# Fitting an antibody to a DUF222 domain-containing protein

How does an antibody grip a surface where oily side chains, exposed backbone and charges lie side by side? Nonpolar groups gain from being buried, while polar groups need new partners for the water they give up. Our target, a DUF222 domain-containing protein from Actinomycetes, poses this problem across a patch of helices and loops.

The target sequence: MTRFGDRDRSLEELERDCWPAPLGVETRLMATARELRRKPLGGLTVEDMRLLIGQDVGLAHLLPLAVEVLRSDPLAKGDMYEGDLLSAVLTRSAEVWGESPELRREVRLIVSELAEVPPALKRQVEGFLAL

The starting antibody Fv: VH: QVQLQESGPGLVKPSQTLSLTCSFSGFSPFKEDAFIGWIRQPSGKGLEWLAHIDDEDIKYYNPSLKSRLTISKDTSKNQVSLKITSVTAADTAVYFCAHLNIFKRNFDYWGQGTLVTVSS VL: DIQMTQSTSSLSASVGDRVTITCRASQSVSSILNWYQQKPGKAVKLLIYYASKLKSGVPSRFSGSGSGTDYTLTISSLQQEDFATYFCQQAYSLPLTFGQGTKLEIK

The two are predicted to dock like this:
Amino acid sequence: MTRFGDRDRSLEELERDCWPAPLGVETRLMATARELRRKPLGGLTVEDMRLLIGQDVGLAHLLPLAVEVLRSDPLAKGDMYEGDLLSAVLTRSAEVWGESPELRREVRLIVSELAEVPPALKRQVEGFLAL
Amino acid sequence: QVQLQESGPGLVKPSQTLSLTCSFSGFSPFKEDAFIGWIRQPSGKGLEWLAHIDDEDIKYYNPSLKSRLTISKDTSKNQVSLKITSVTAADTAVYFCAHLNIFKRNFDYWGQGTLVTVSS
Amino acid sequence: DIQMTQSTSSLSASVGDRVTITCRASQSVSSILNWYQQKPGKAVKLLIYYASKLKSGVPSRFSGSGSGTDYTLTISSLQQEDFATYFCQQAYSLPLTFGQGTKLEIK
Repeated sequence: MTRFGDRDRSLEELERDCWPAPLGVETRLMATARELRRKPLGGLTVEDMRLLIGQDVGLAHLLPLAVEVLRSDPLAKGDMYEGDLLSAVLTRSAEVWGESPELRREVRLIVSELAEVPPALKRQVEGFLAL
Repeated sequence: QVQLQESGPGLVKPSQTLSLTCSFSGFSPFKEDAFIGWIRQPSGKGLEWLAHIDDEDIKYYNPSLKSRLTISKDTSKNQVSLKITSVTAADTAVYFCAHLNIFKRNFDYWGQGTLVTVSS
Repeated sequence: DIQMTQSTSSLSASVGDRVTITCRASQSVSSILNWYQQKPGKAVKLLIYYASKLKSGVPSRFSGSGSGTDYTLTISSLQQEDFATYFCQQAYSLPLTFGQGTKLEIK
């Protein structure tokens, strides 16, 4: 199976969707997310993925990429706190996981193999595992 | 899983100030840059957007009620509040708080609503 | 302010029917239009955004279409759980405004 070119393309290209002009004053969050949707997927950092996933942006394309990072570094840190990427992933709605059962299995494995769950993530892990 | 819950007085007398709070359980969207809005629905009627507050505390109000509305965050309590001054019977409604996804421009998570009745 | 009009306040239908609910804006909203479902005692549920995009977890029997000022929500084969009130809402400009709702009832 080949996914050539996906990492060279942006979410804007892959979703074929340009966001309209801002509603009201454009905040730093809004401007950043707009910019990140134009970056190639392969150039997105841990923080970029944490921000976008936390806002339910680009999940079909970003969740597989985030899980790939989390397999090798489950507590990968963006700009917020240790494990903030994992937190953004674990807190997606049940409907997201119903549509991505293989990714749900992979995330369950990742959390089950943690030597120690940070106290800040315990409730998110418990909530995810109850799904 | 994000849940929103409204809390309000149930009954308010005319001319008083109606105060509502929105609480969150599971996770705190205020730690993650959230937009929260208030919408109301009088009995048997449609929905009316009242206000929302963004991740930088910029506030947006429905112009038809702007002079009576105040929205605010209390990040220490993980709450968003709405106040409506000088209430009348026309302010009797179910009040909802909801998460505004500013990127997709929709209210994607709602509380279950709280009824406020304005009566003597 | 952009007025959103749902000309039909209630519809009667049977399980299995195809149902269409319409919404008209007083000016173009450039497909920045949402559809919500409301049942008594339950949180309001987003179904459709950007006129035609399905919210994750919403059954595929729901679809949206339209552009400019005229929009429709279609339920292709009505299920028992679909009896509810449906609201359109524009998010093109402030103030955000809703249609008055269309109640879908059992025939």

The structures, and every verdict on whether binding rises, falls or holds, come from computation rather than measurement. H: and L: mark the antibody's heavy and light chains, each numbered sequentially, and unprefixed residues belong to the target. Each round modifies the incumbent, the best design so far.

## The heavy-chain loops

Q: With leucine in place of H:Asp55 and tryptophan in place of H:Phe103, does the antibody retain less predicted affinity than the starting design?

A: Yes, it is predicted to retain less. In CDR-H2, H:Asp55 hydrogen-bonds to Thr27 and rests against Leu29. In CDR-H3, H:Phe103 nestles among Trp19, Leu29, Met30, Ala33, Gln55 and Val57. The variant cannot be placed reliably on the target. A lost hydrogen bond or an oversized ring could be responsible, and the starting design stays.

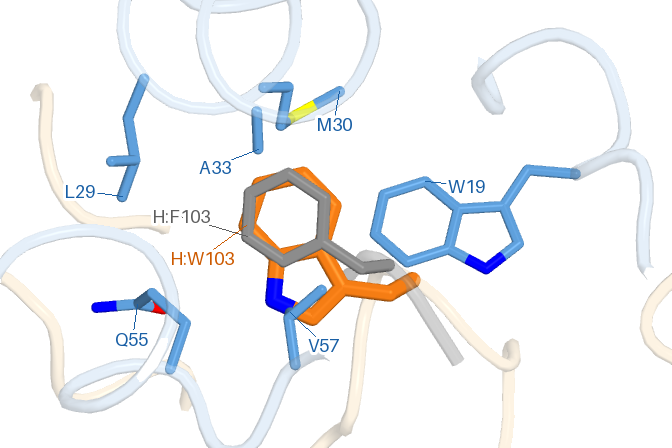
Tryptophan in place of H:Phe103, with the old side chain gray, the new one orange, and target residues including Trp19, Met30 and Val57 blue. The close-ups each come from a single predicted structure, whose polar contacts are dashed; the text counts only contacts that most of the models share.

Q: With aspartate in place of H:Glu32 and asparagine in place of H:Asp54, would you expect a stronger or weaker binder?

A: Weaker, by prediction, so both are dropped. H:Glu32 in CDR-H1 bonds to Gln55 through its backbone, and H:Asp54 in CDR-H2 lies against Thr27. Both replacements are chemically mild, and without a dependable model of the new complex the loss goes unexplained.

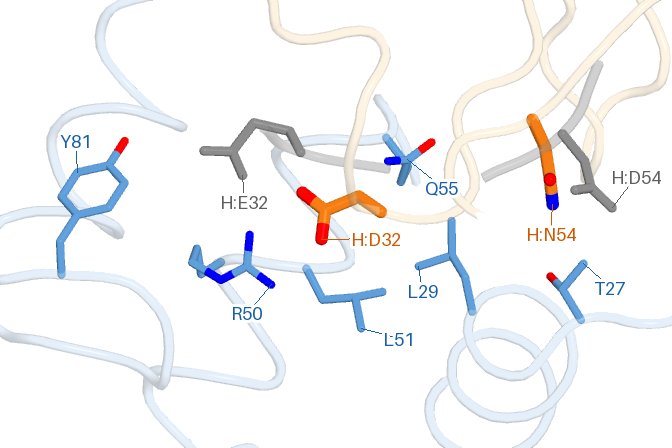
Aspartate in place of H:Glu32 and asparagine in place of H:Asp54, overlaid on the earlier pose near Thr27, Arg50 and Gln55.

## Around the target's Leu23 loop

Q: Leucine in place of L:Ala91: keep or toss?

A: Keep; predicted binding improves. This CDR-L3 alanine only grazes Leu23, whereas leucine reaches far enough to pack against it, probably burying more nonpolar surface. The variant becomes the incumbent.

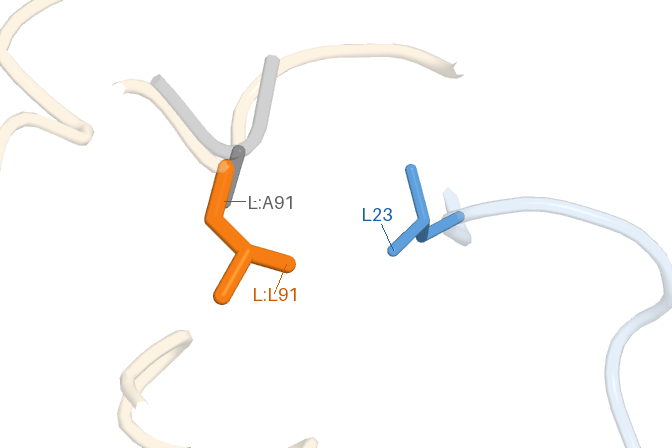
Leucine in place of L:Ala91, beside the target's Leu23.

Q: Do threonine in place of H:Asp54 and methionine in place of H:Tyr60 leave less predicted affinity than the incumbent has?

A: No, computed affinity is about the same, and the incumbent stands. In CDR-H2, threonine still meets Thr27, while methionine still meets Gly24 but lacks tyrosine's hydrogen bond to the Val25 backbone. H:Asp55 lets go of Thr27, and H:Phe35 of Met30. New packing on Thr27 and Arg28 may compensate.

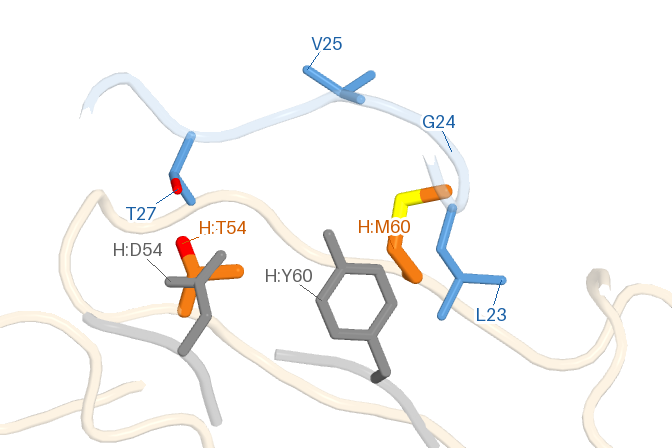
Methionine in place of H:Tyr60 and threonine in place of H:Asp54, with Gly24, Val25 and Thr27.

Q: Would phenylalanine in place of L:Leu94 make a stronger or weaker binder?

A: Neither; the prediction is comparable to before. Both side chains lean on Leu23 from CDR-L3, so the ring seems to add little here. The incumbent keeps its leucine.

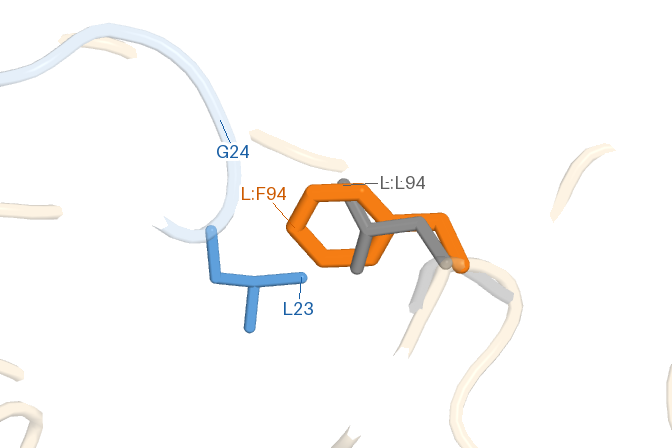
Phenylalanine in place of L:Leu94, near Leu23 and Gly24.

Q: Serine in place of H:Glu32, with phenylalanine in place of H:Ile102: keep or toss?

A: Toss; predicted binding worsens sharply. H:Glu32 has no consistent partner in the incumbent, but H:Ile102 in CDR-H3 fits against Leu23 and Met30. A rigid ring might crowd that space, although the variant yields no trustworthy pose and the two replacements cannot be separated.

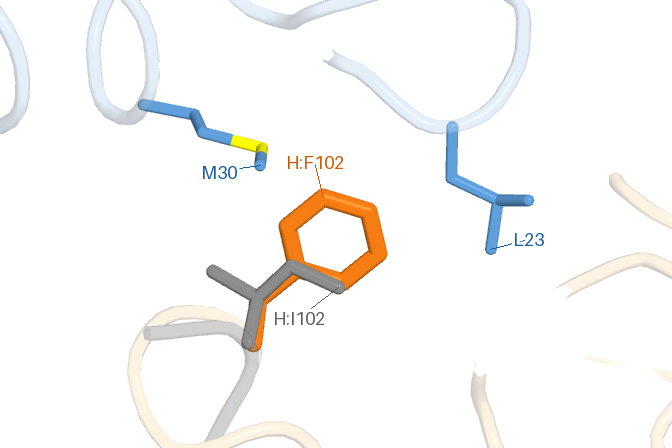
Phenylalanine in place of H:Ile102, with Leu23 and Met30.

Q: Does a variant with serine in place of H:Asp55 and glutamine in place of H:Arg105 retain less predicted affinity?

A: Yes, far less is predicted, and it is set aside. H:Asp55 bonds to Thr27, while H:Arg105 in CDR-H3 bonds to the Ala21 backbone and lies along Leu23. Shorter side chains may fail to reach these partners, but no convincing complex emerges to show it.

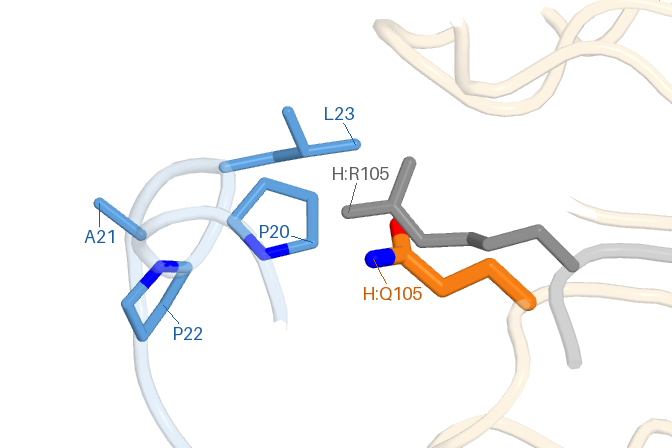
Glutamine in place of H:Arg105, beside the target loop from Pro20 to Leu23.

Q: Put asparagine in place of H:Tyr60 and aspartate in place of L:Ser93. Would you call the result stronger or weaker?

A: Neither; modelled binding is comparable, so the incumbent remains. Asparagine gives up the Val25 backbone bond and only brushes Gly24. In CDR-L3, aspartate skims Leu23 as serine does. H:Asp55 loses Thr27 and Leu29, perhaps offset by new CDR-H1 contacts, including a salt bridge from H:Lys31 to Asp56.

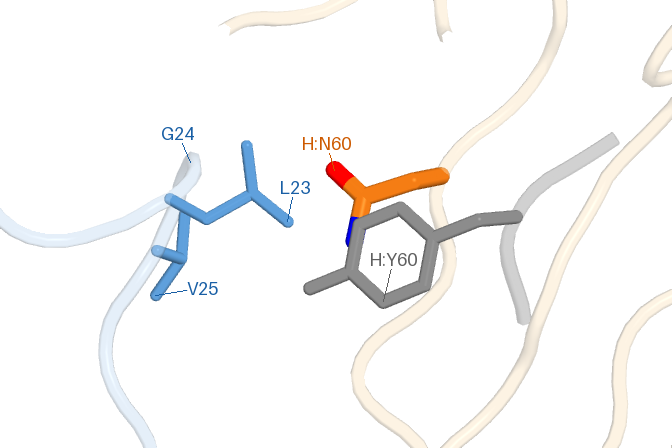
Asparagine in place of H:Tyr60, near Leu23, Gly24 and Val25.

Q: Glutamine in place of H:Arg105, this time alone: keep or toss?

A: Toss; computed binding falls steeply, again without a reliable pose. This replacement is therefore enough for a large loss even with H:Asp55 intact. Arginine can lay its long side chain against Leu23 while donating a hydrogen bond to the Ala21 backbone, and glutamine is plausibly too short to do both.

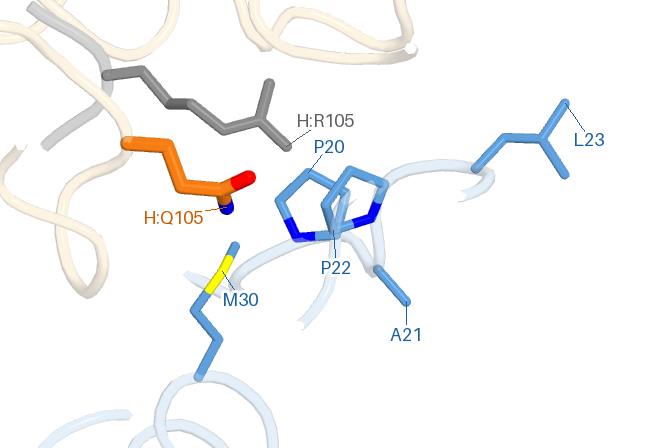
Glutamine in place of H:Arg105, with Pro20, Ala21, Pro22, Leu23 and Met30.

Q: With isoleucine in place of H:Lys104 and glutamate in place of H:Arg105, is less predicted affinity retained?

A: Yes, the prediction is far lower, and neither is kept. H:Lys104 in CDR-H3 donates a hydrogen bond to the Asp56 backbone, as H:Arg105 does to that of Ala21. Neither new side chain is suited to that job, and the variant finds no settled position. Losing arginine could suffice, so the lysine's contribution remains unknown.

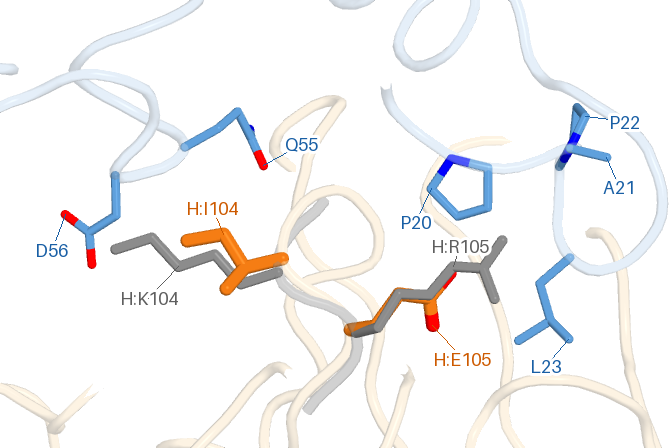
Glutamate in place of H:Arg105 and isoleucine in place of H:Lys104, overlaid on the earlier pose near Ala21, Leu23 and Asp56.

## The helices bearing Arg50 and Val96

Q: With leucine in place of both H:Phe30 and L:Ser56, would you expect a stronger or weaker binder?

A: Stronger, as computed, and both enter the incumbent. In CDR-H1, phenylalanine has no lasting contact, whereas leucine settles against Arg50. In CDR-L2, serine touches Glu95 and hydrogen-bonds to Glu99; leucine trades that bond for packing across Glu95, Val96 and Glu99. Charged residues have hydrocarbon stems, which may suit both leucines, though this round cannot divide the credit.

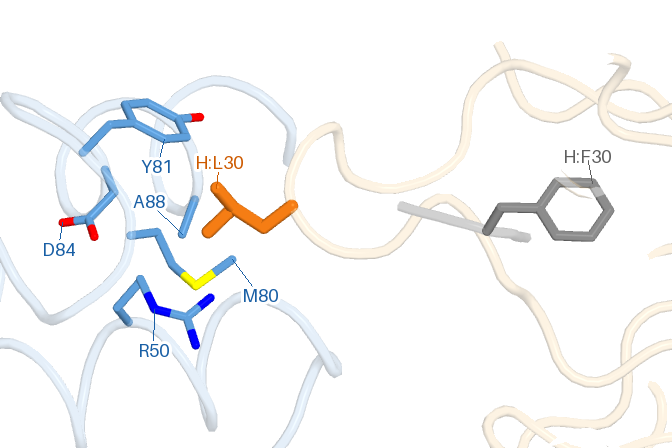
Leucine in place of H:Phe30, with the old binder overlaid on the new pose near Arg50, Met80 and Tyr81.

Q: Glycine in place of H:Ser28, with phenylalanine in place of L:Leu94: keep or toss?

A: Keep both; modelled binding improves. Glycine, like serine, touches the target only lightly, but its CDR-H1 neighbour H:Pro29 now presses on Arg50, Ser87 and Ala88. L:Phe94 maintains contact with Leu23, while L:Leu91 loses it. Glycine's backbone freedom may let the loop settle. Phenylalanine alone is neutral in an earlier background, which fits that reading without proving it.

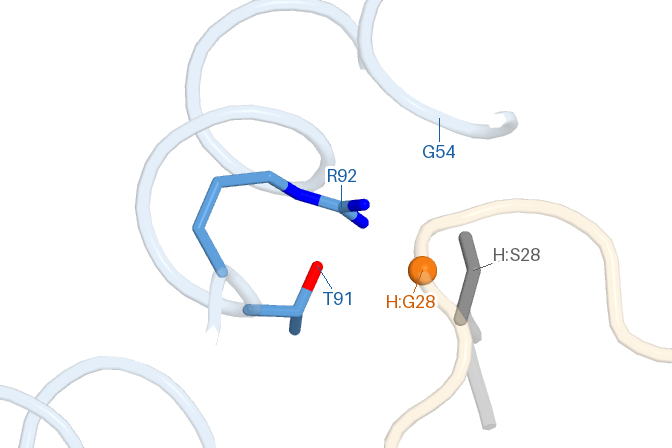
Glycine in place of H:Ser28, near Gly54, Thr91 and Arg92.

## CDR-H3 and its neighbouring loops

Q: Do arginine in place of H:Phe27 and leucine in place of H:Phe103 leave less predicted affinity?

A: Yes, less is predicted, so the incumbent holds. H:Phe27 in CDR-H1 makes only glancing contacts. Arginine adds a bond to the Gly54 backbone and a salt bridge to Asp56, but approaches the like-charged Arg92. H:Leu103 no longer reaches Val57, and H:Pro29 and H:Leu30 both leave Arg50. The new polar contacts apparently fail to cover these costs.

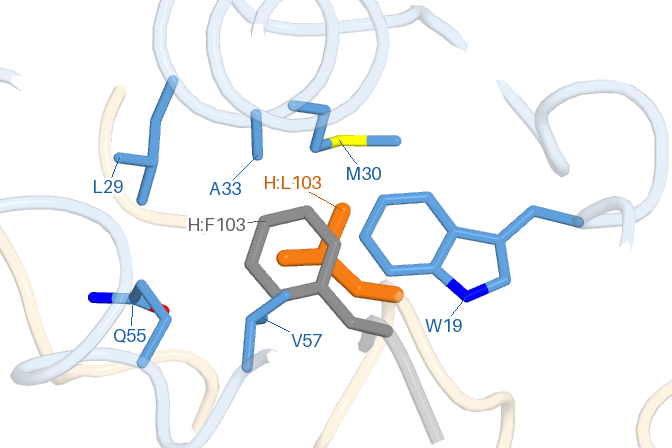
Leucine in place of H:Phe103, with Trp19, Met30, Ala33, Gln55 and Val57.

Q: Given methionine in place of H:Phe103 and tyrosine in place of L:Leu56, would you call the binder stronger or weaker?

A: Much weaker, by prediction, and both are discarded. Methionine keeps Trp19, Met30 and Ala33 and picks up Leu29, but misses Gln55 and Val57. Tyrosine keeps Val96 and Glu99 but misses Glu95. H:Pro29 also slips off Arg50 and Ala88. A flexible chain may fill the pocket less well than a flat ring, though tyrosine could share the blame.

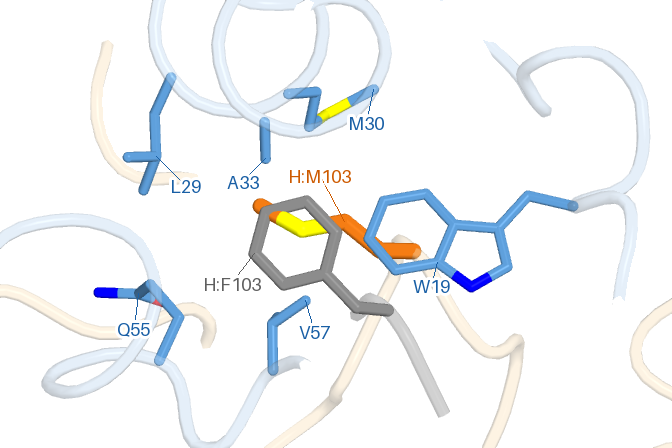
Methionine in place of H:Phe103, with Trp19, Leu29, Met30, Gln55 and Val57.

Q: Alanine in place of H:Ile102: keep or toss?

A: Toss; expected binding worsens. Isoleucine spans Leu23 and Met30, whereas alanine reaches only Met30. The lone methyl group probably leaves a nonpolar gap, and contacts gained elsewhere do not rescue the variant.

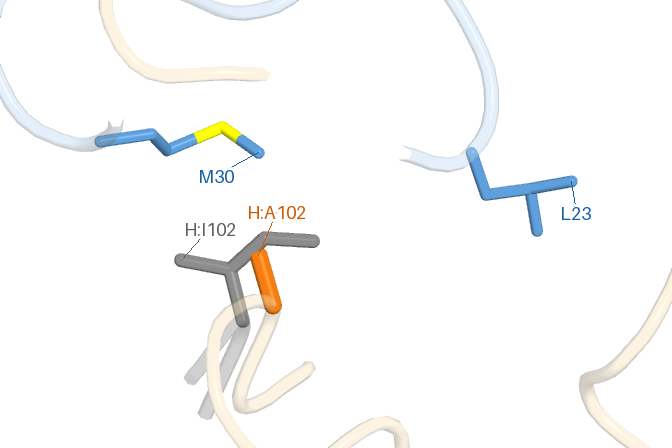
Alanine in place of H:Ile102, beside Leu23 and Met30.

Q: With asparagine in place of H:Glu32, does the antibody retain less predicted affinity than the incumbent?

A: No, it is predicted to hold more, and the replacement is carried forward. Neither residue has a stable target contact, so direct interactions do not explain the gain. The backbone of H:Phe27 acquires a hydrogen bond to Arg92, which hints at an indirect adjustment of CDR-H1.

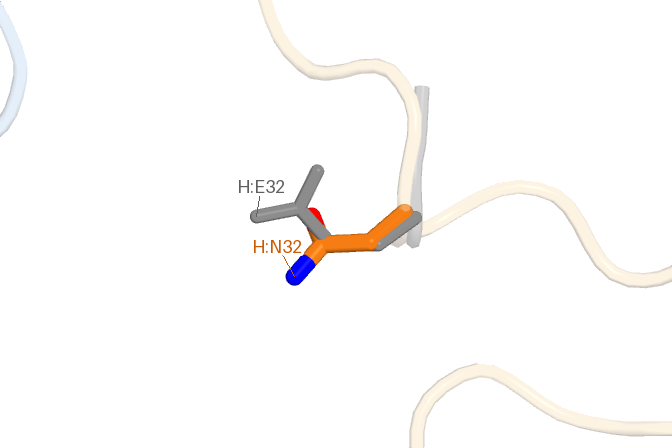
Asparagine in place of H:Glu32, with no target residue close enough to draw.

## The whole interface

That variant is the best design overall, with a confidently modelled interface and far better predicted binding than the start. It carries H:Gly28, H:Leu30, H:Asn32, L:Leu56, L:Leu91 and L:Phe94.

Its sequence: VH: QVQLQESGPGLVKPSQTLSLTCSFSGFGPLKNDAFIGWIRQPSGKGLEWLAHIDDEDIKYYNPSLKSRLTISKDTSKNQVSLKITSVTAADTAVYFCAHLNIFKRNFDYWGQGTLVTVSS VL: DIQMTQSTSSLSASVGDRVTITCRASQSVSSILNWYQQKPGKAVKLLIYYASKLKLGVPSRFSGSGSGTDYTLTISSLQQEDFATYFCQQLYSFPLTFGQGTKLEIK

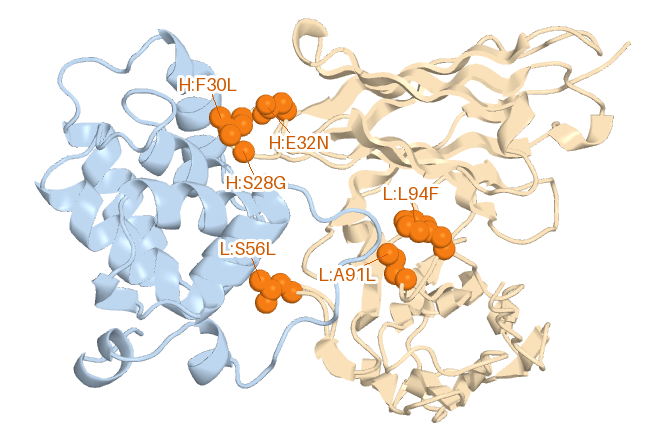
The final complex, with the target pale blue, the binder pale orange and side chains that differ from the start as orange spheres.

So what does this target want? The predictions favor a CDR-H3 that combines nonpolar fit with backbone recognition: arginine at H:105 to reach Ala21 and Leu23, and an isoleucine-sized side chain at H:102 to bridge Leu23 and Met30. Single replacements support both. They also favor phenylalanine at H:103, spanning the pocket from Trp19 to Val57, although every alternative there comes paired with another change.

Around this centre, the predictions favor hydrophobic cover for Leu23 from CDR-L3, and asparagine over glutamate at H:32. Paired replacements support leucines at H:30 and L:56, facing Arg50 and the Val96 helix, and glycine at H:28 beside a well-seated H:Pro29. CDR-H2 appears more forgiving at H:60, where the hydrogen bond can go when other contacts form.

The changes to avoid, by these predictions, are shortening H:Arg105 or reversing its charge, shrinking H:Ile102, and probably enlarging that isoleucine or exchanging H:Phe103. An added salt bridge is no assurance of better predicted binding when it comes with a nearby like charge and lost packing.